Designing a minibinder against a lancelet lectin

The surface covered by the binder was a patch of loops and short stretches of strand on Lectin BRA-3-like, from Branchiostoma floridae. It mixed hydrophobic side chains with polar and charged ones.

Target sequence: MPVPQKIYNMSQCFVAYIMTFAVLWSTTDGMPTNKAQCPEGYTDGQFAELCFRHVRTPLPYGKAAAECDSDGGKLITDKNRAKHNYLLKRDFAMSYWVGLDDLEEENSFVWNDGEVLTDFAPFSKTYPNQQNNDCVVLSRLTDMEWLPSDCHQNFEFVCQKELLW

Starting binder, 84 residues: MNIKDLTPEEKYDLAMEALAEAGKDTGVDPYEAMEARGGKEEIESIDLSIFDGSVNSYVVYLFDKHGFTEYELLALKAIIRARQ

Folding the sequences together gives this model.
């Protein structure tokens, strides 16, 4: 029995094992494409496992909230310093709605997801007559401070969802 | 020329030239905005003490009072800051 043929056969079997293992690895290495991914229409924010959909069609606050709700999302929230700094850097638009209003009770701002306001509340300092400004925008105009605005004004907006596992 | 040696007026002019160059892509001229919507004399002479020195507070006031667009106000903000 020629040693070269046996060596070639062992090499072919070894290559076949490698190729079979590589093919099996490729077919079994097909990890689910849905792990830690954003839903259709949403982009991974690369922050806090959040997905975002920026809607560039300006709408009144109520319609913007309903648009986000229509696909199971919510208007974006800005609940802590880390997220606020992220949003400043992300700079979605000149101005856009966040899910914060005092529509149920004047001067009692509540997040669109039902959470109450915390100590983190970087409201823009504004000169008086703010009673009818019940809906909040983030604006480059006020250096991303929270700007209570007329809910009937038209602004761009951002919907958010959590990455689901 | 050293910026520290400039008069307040010269600092204003230099800041406005720099911001106009940076703002070319927006297509917004703050002087045309004031001509269209008024308020030039008020804006160029503003004393921010009523607004606790806050440019942002004054800009929001201008938004409500004169009906400037947000891009117009962003351009005007540069003028207002340069005068402080």
């Amino acid at each position: 029995m020629p040693v070269p043929q046996k060596i070639y056969n062992m090499s072919q079997c070894f290559v076949a094992y490698i190729m079979t293992f590589a093919v099996l690895w490729s077919t079994t290495d097909g990890m689910p494409t849905n792990k830690a991914q954003c839903p259709e229409g949403y982009t991974d924010g690369q922050f806090a496992e959040l997905c975002f959909r920026h809607v560039r069609t300006p709408l009144p606050y109520g319609k913007a909230a309903a648009e986000c709700d229509s696909d199971g999302g919510k208007l974006i929230t800005d609940k802590n310093r880390a997220k606020h700094n992220y949003l400043l850097k992300r700079d979605f638009a000149m101005s856009y709605w966040v899910g914060l209003d005092d529509l149920e009770e004047e001067n009692s701002f509540v997040w669109n997801d039902g959470e109450v306001l915390t100590d983190f509340a970087p409201f823009s300092k504004t000169y008086p007559n703010q009673q009818n400004n019940d809906c909040v925008v983030l604006s480059r105009l006020t250096d991303m401070e929270w700007l209570p605005s007329d809910c009937h004004q038209n602004f761009e907006f951002v919907c958010q969802k959590e990455l689901l596992w | 020329m050293n910026i520290k040696d400039l008069t307040p007026e010269e600092k204003y002019d230099l800041a406005m030239e720099a911001l106009a160059e940076a703002g070319k892509d927006t297509g917004v001229d703050p002087y045309e905005a004031m001509e269209a919507r008024g308020g030039k004399e008020e804006i160029e002479s503003i004393d921010l003490s009523i607004f606790d020195g806050s440019v942002n507070s004054y800009v929001v006031y201008l938004f409500d009072k004169h009906g400037f667009t947000e891009y117009e106000l962003l351009a005007l903000k540069a003028i207002i800051r340069a005068r402080q």

All structures and effects on binding described here came from computational prediction, not from experiments. The starting design had no reliable pose on the target. Each candidate made substitutions in the current lead, initially the starting design, and was compared with it.

The first candidate was A36K+I50E, in the binder's second helix and a loop, respectively. Neither original residue had contacts that could be assigned. Predicted affinity stayed about level, and the pair was set aside. The pose remained uncertain, so little could be learned about either position.

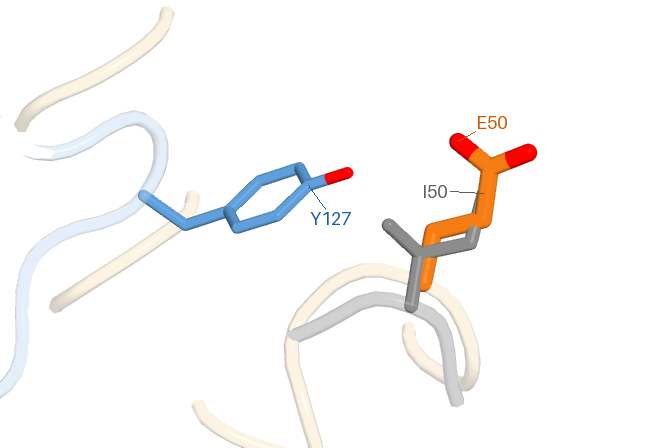
I50E near target Y127, with the old side chain gray, the new one orange and target residues blue. These views use one predicted model apiece and draw its polar contacts as dashes; the text goes by what most predictions agree on, which may be fewer bonds.

D64N changed an aspartate in the binder's fourth helix, likewise without known contacts. Predicted affinity rose sharply, and this became the current lead. The binder now had a defined pose, with N64 grazing target Q153. So slight a contact hardly explained the gain, but shedding a negative charge may have made this helix easier to bury.

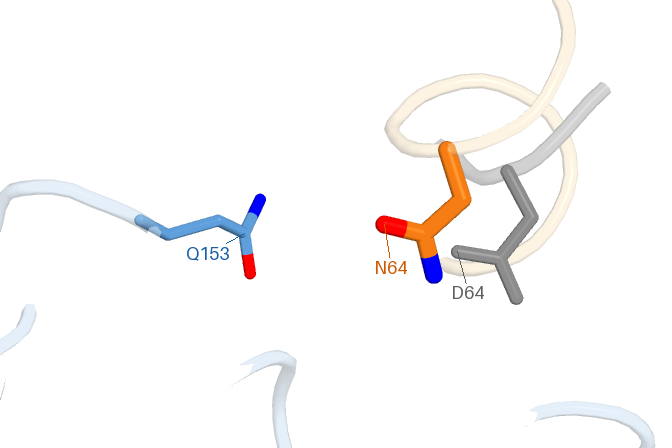
D64N with target Q153.

I50Q replaced a loop isoleucine that lightly touched target Y127. It was predicted to weaken binding greatly. No dependable pose remained, suggesting that a polar amide was a poor stand-in for this hydrophobic side chain.

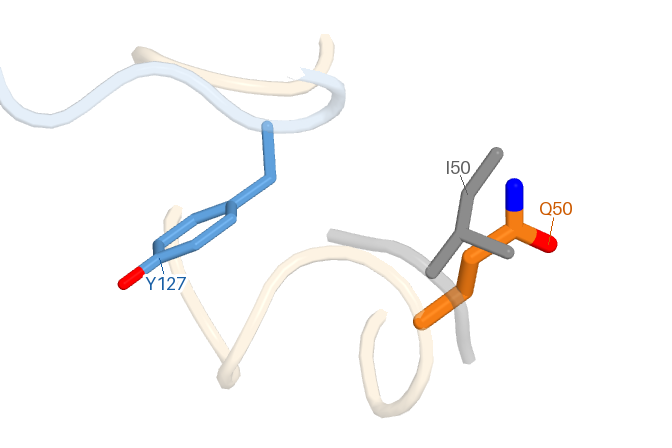
I50Q with target Y127.

I50V shortened the same isoleucine beside target Y127 by one carbon. It scored far below the current lead in predicted affinity. V50 made no steady target contact, and binder F63 and L74 lost their packing on target L141. Together with the glutamine result, this suggested that position 50 needed both hydrophobic character and reach.

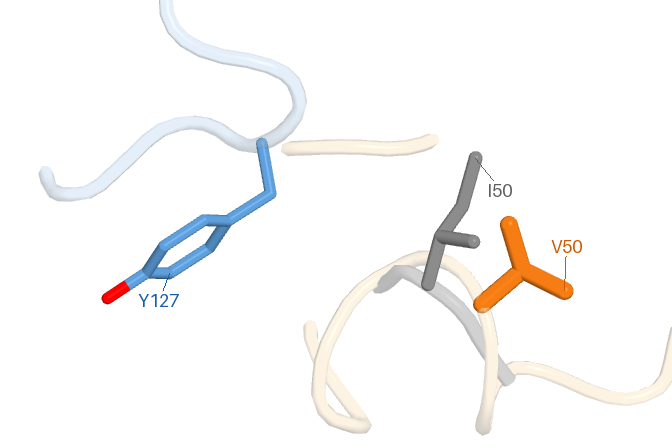
I50V with target Y127.

I50V+F51Y combined that valine with an added hydroxyl on binder F51, whose ring lay against target Y127. The pair was predicted to impair binding severely, and the model could no longer place the binder reliably. Since I50V alone had been damaging, the tyrosine could not be judged separately.

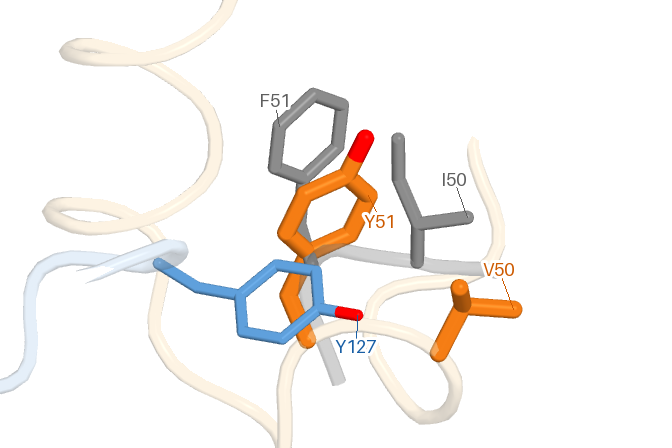
I50V+F51Y with target Y127.

L74I altered a leucine in the fifth helix that rested against target M94, R140 and L141. Predicted affinity fell steeply, and the pose became uncertain. Isoleucine has the same volume as leucine but branches closer to the backbone, so the site probably depended on shape as well as hydrophobicity.

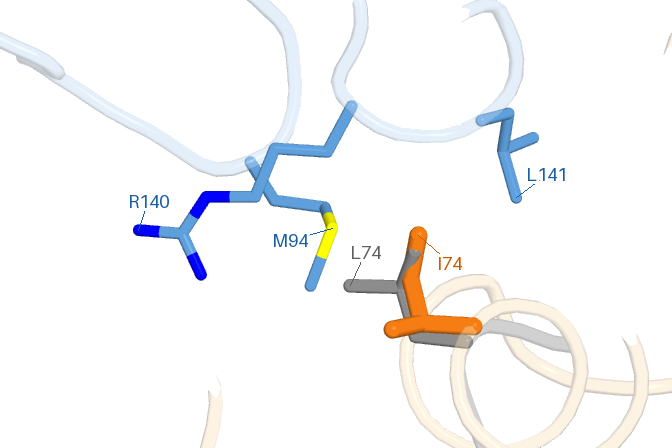
L74I with target M94, R140 and L141.

N56Y exchanged a fourth-helix asparagine that packed against target T142 and hydrogen-bonded to target D143. The candidate scored well below the current lead in computed affinity. It had no trustworthy pose, perhaps because a large ring could not fit where the compact amide had made its bond.

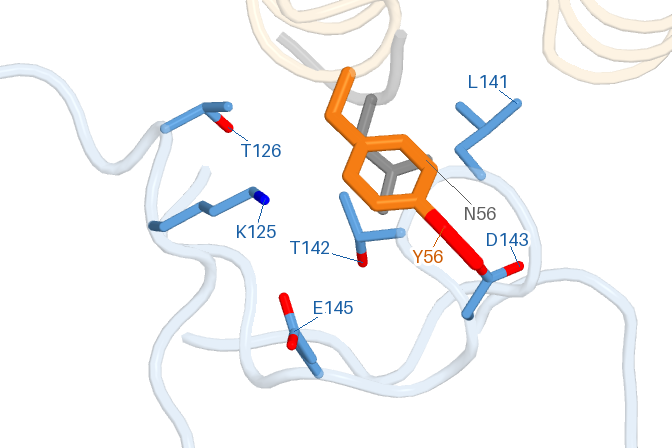
N56Y with target K125, T126, L141, T142, D143 and E145.

F63I removed a fourth-helix ring that contacted target L141 and F155. This was predicted to weaken binding substantially. The binder lacked a settled pose, and the smaller isoleucine plausibly could not span both hydrophobic partners.

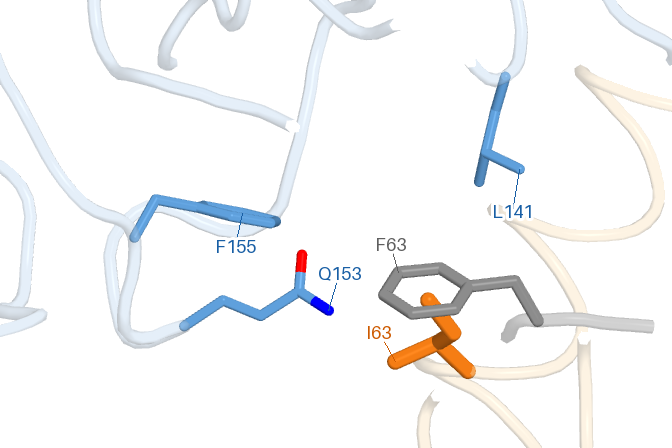
F63I, laid onto the earlier design's pose, with target L141, Q153 and F155.

K65E+L73A reversed the charge of a fourth-helix lysine with no steady target contact and trimmed a fifth-helix leucine that pressed on target L141. The pair was predicted to improve binding greatly and was carried forward. E65 still had no steady partner, and A73 only brushed L141. Binder V60 moved from target T126 onto L141, while binder N64 gained a hydrogen bond to target Q153. The smaller residue may have let the helices settle differently, although this candidate could not separate the two substitutions.

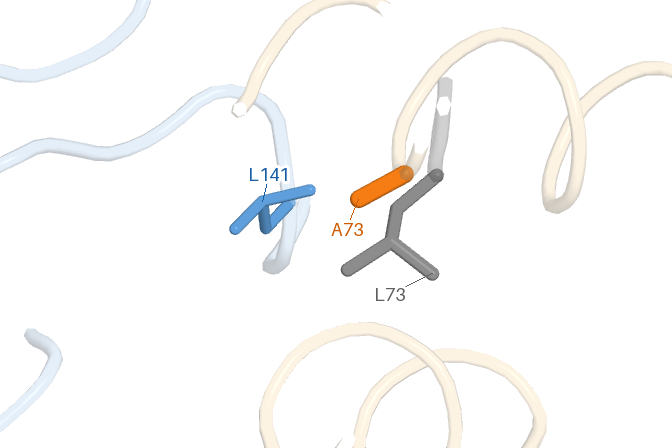
L73A with target L141.

A73M put a long side chain where alanine had just reached target L141. Predicted affinity was essentially unchanged, so alanine stayed. M73 also touched L141 only lightly, while binder V59 gained packing on that leucine and binder F51 lost its packing on target Y127. Flexible, unbranched methionine could perhaps bend out of the way.

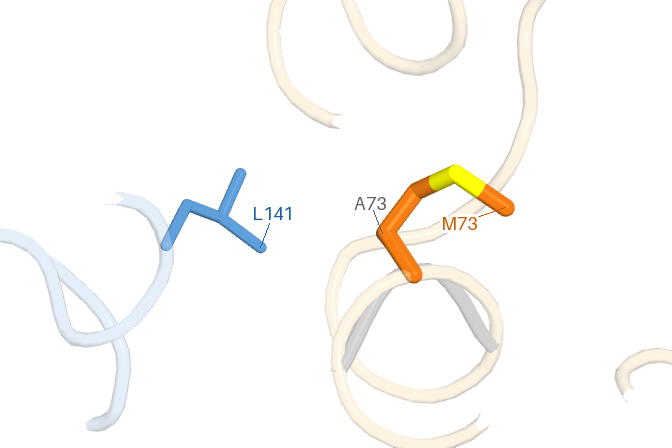
A73M with target L141.

S57A removed the hydroxyl from a fourth-helix serine that lay against target T126 and Y127 and hydrogen-bonded to the Y127 backbone. Predicted affinity rose, making this the current lead. A57 kept only the T126 contact, but binder D52 formed a salt bridge with target K125, binder S54 packed on that lysine, and binder N64 hydrogen-bonded to Y127. Giving up one hydrogen bond apparently allowed a better arrangement nearby, and alanine's preference for helices may also have helped.

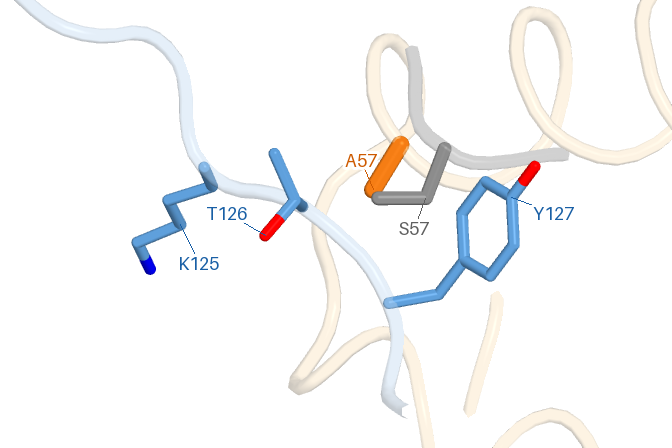
S57A with target K125, T126 and Y127.

Y61T+F63K replaced two aromatic residues in the fourth helix, Y61 against target Y127 and F63 against target L141 and F155. Predicted affinity fell a long way. T61 had no steady contact, and K63 traded hydrophobic packing for a hydrogen bond to target Q153. Binder I50 lost its contact with target P128, and both loop contacts with target K125 disappeared. Lost aromatic packing was a likely cause, though the blame could not be divided.

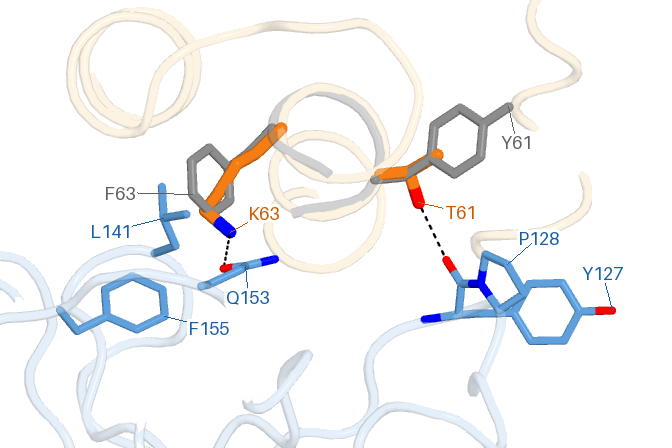
Y61T+F63K with target Y127, P128, L141, Q153 and F155.

A73L restored the original leucine where alanine now packed on target L141. It was predicted to impair binding markedly. L73 also packed on L141, and the fourth helix gained contacts along target T126 to P128, but the binder's loop lost its hold on target K125 and P128. Leucine seemed to shift the binder unfavorably, which suggested that L73A had contributed to the earlier paired gain.

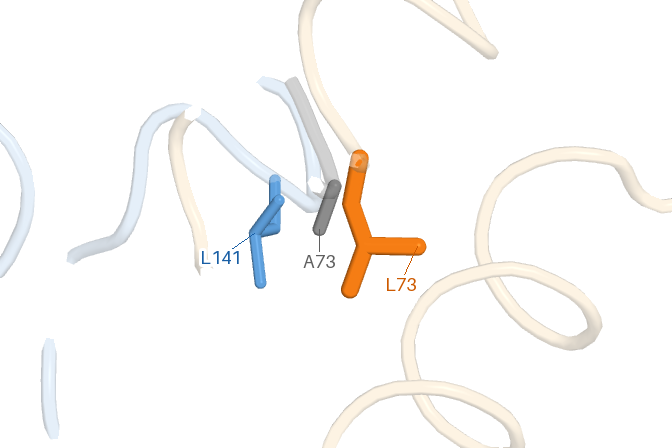
A73L with target L141.

V60F enlarged a fourth-helix valine seated against target L141 and L147. This candidate scored far below the current lead in modelled affinity. F60 kept both partners and added target Y127 and T142, while binder S54 and A57 found new contacts. However, the K125 contacts on the target were lost, as was binder Y61's packing on Y127. The ring probably pushed its neighbors out of position, so touching more residues did not mean fitting better.

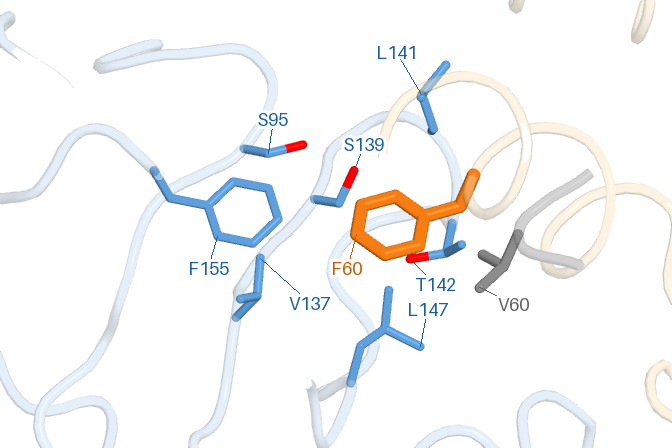
V60F with target S95, V137, S139, L141, T142, L147 and F155.

A73V added two methyl groups to the alanine facing target L141. Predicted affinity fell heavily. V73 still packed on L141, and binder E70 joined it, so the contacts did not explain the drop. Across this position, branched valine and leucine fared poorly while methionine was tolerated, hinting that branching mattered more than size alone.

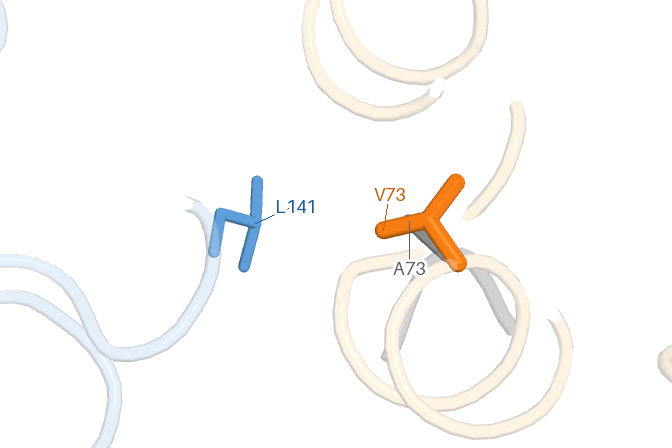
A73V with target L141.

L74R introduced a positive charge in place of the leucine contacting target M94, R140 and L141. The substitution was predicted to weaken binding considerably. R74 retained M94 and R140 but lost L141, and its charge sat close to that of R140. Repulsion probably compounded the loss of leucine's fit.

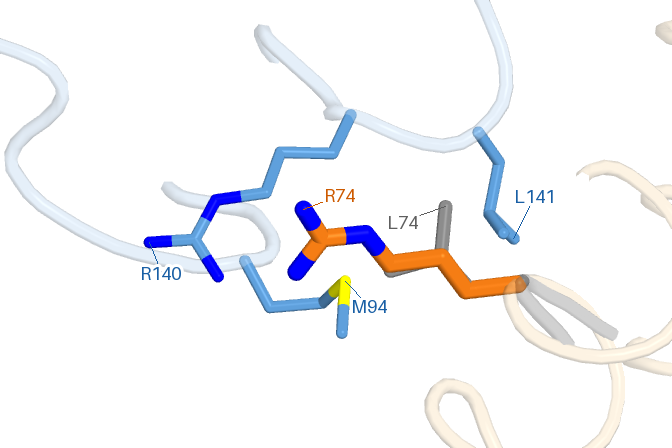
L74R with target M94, R140 and L141.

S54D placed an acid at the loop serine that rested on target K125. Predicted affinity fell far below that of the current lead. D54 did not pair with the lysine and only skimmed target T126. Binder D52 lost its salt bridge, and binder I50 and Y61 lost target P128 and Y127, respectively. A second negative charge so near D52 may have rearranged the loop.

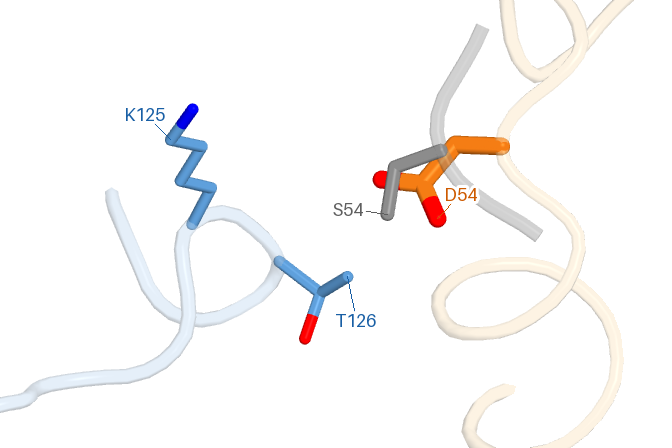
S54D with target K125 and T126.

The best design overall carried S57A+D64N+K65E+L73A. It scored far above the starting design in predicted affinity, and its interface was modelled with confidence.

Final binder: MNIKDLTPEEKYDLAMEALAEAGKDTGVDPYEAMEARGGKEEIESIDLSIFDGSVNAYVVYLFNEHGFTEYEALALKAIIRARQ

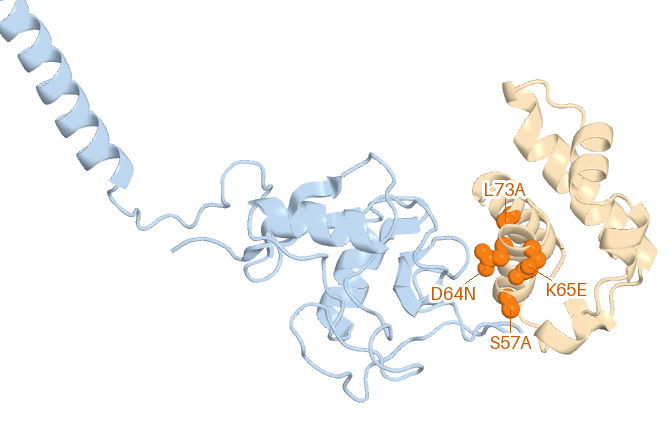
The whole final complex, with the target pale blue, the binder pale orange and side chains that differ from the start as orange spheres.

The predictions favored a close hydrophobic fit around target L141, supplied by binder V60, F63, A73 and L74. This meant a compact valine at 60, an aromatic ring at 63 reaching target F155, alanine at 73 with methionine tolerated, and leucine at 74. Target Y127 formed a second center, packed by binder I50, F51, Y61 and E65 and hydrogen-bonded by N64 and E65. Here the preferred choices were full-length isoleucine at 50, alanine at 57 and a neutral amide at 64.

Polar contacts completed the modelled interface. Binder D52 and S54 engaged target K125, and binder N56, K77 and R81 engaged target D143. Binder E70 and Y71 lay on target M94, with E70 also bonding to target S95. Of these binder residues, only S54 and N56 were varied, and the predictions favored keeping both. They argued against bulky rings at 56 or 60, branching at 73, isoleucine or positive charge at 74, an acid at 54, shorter or polar residues at 50, and removal of the ring at 63.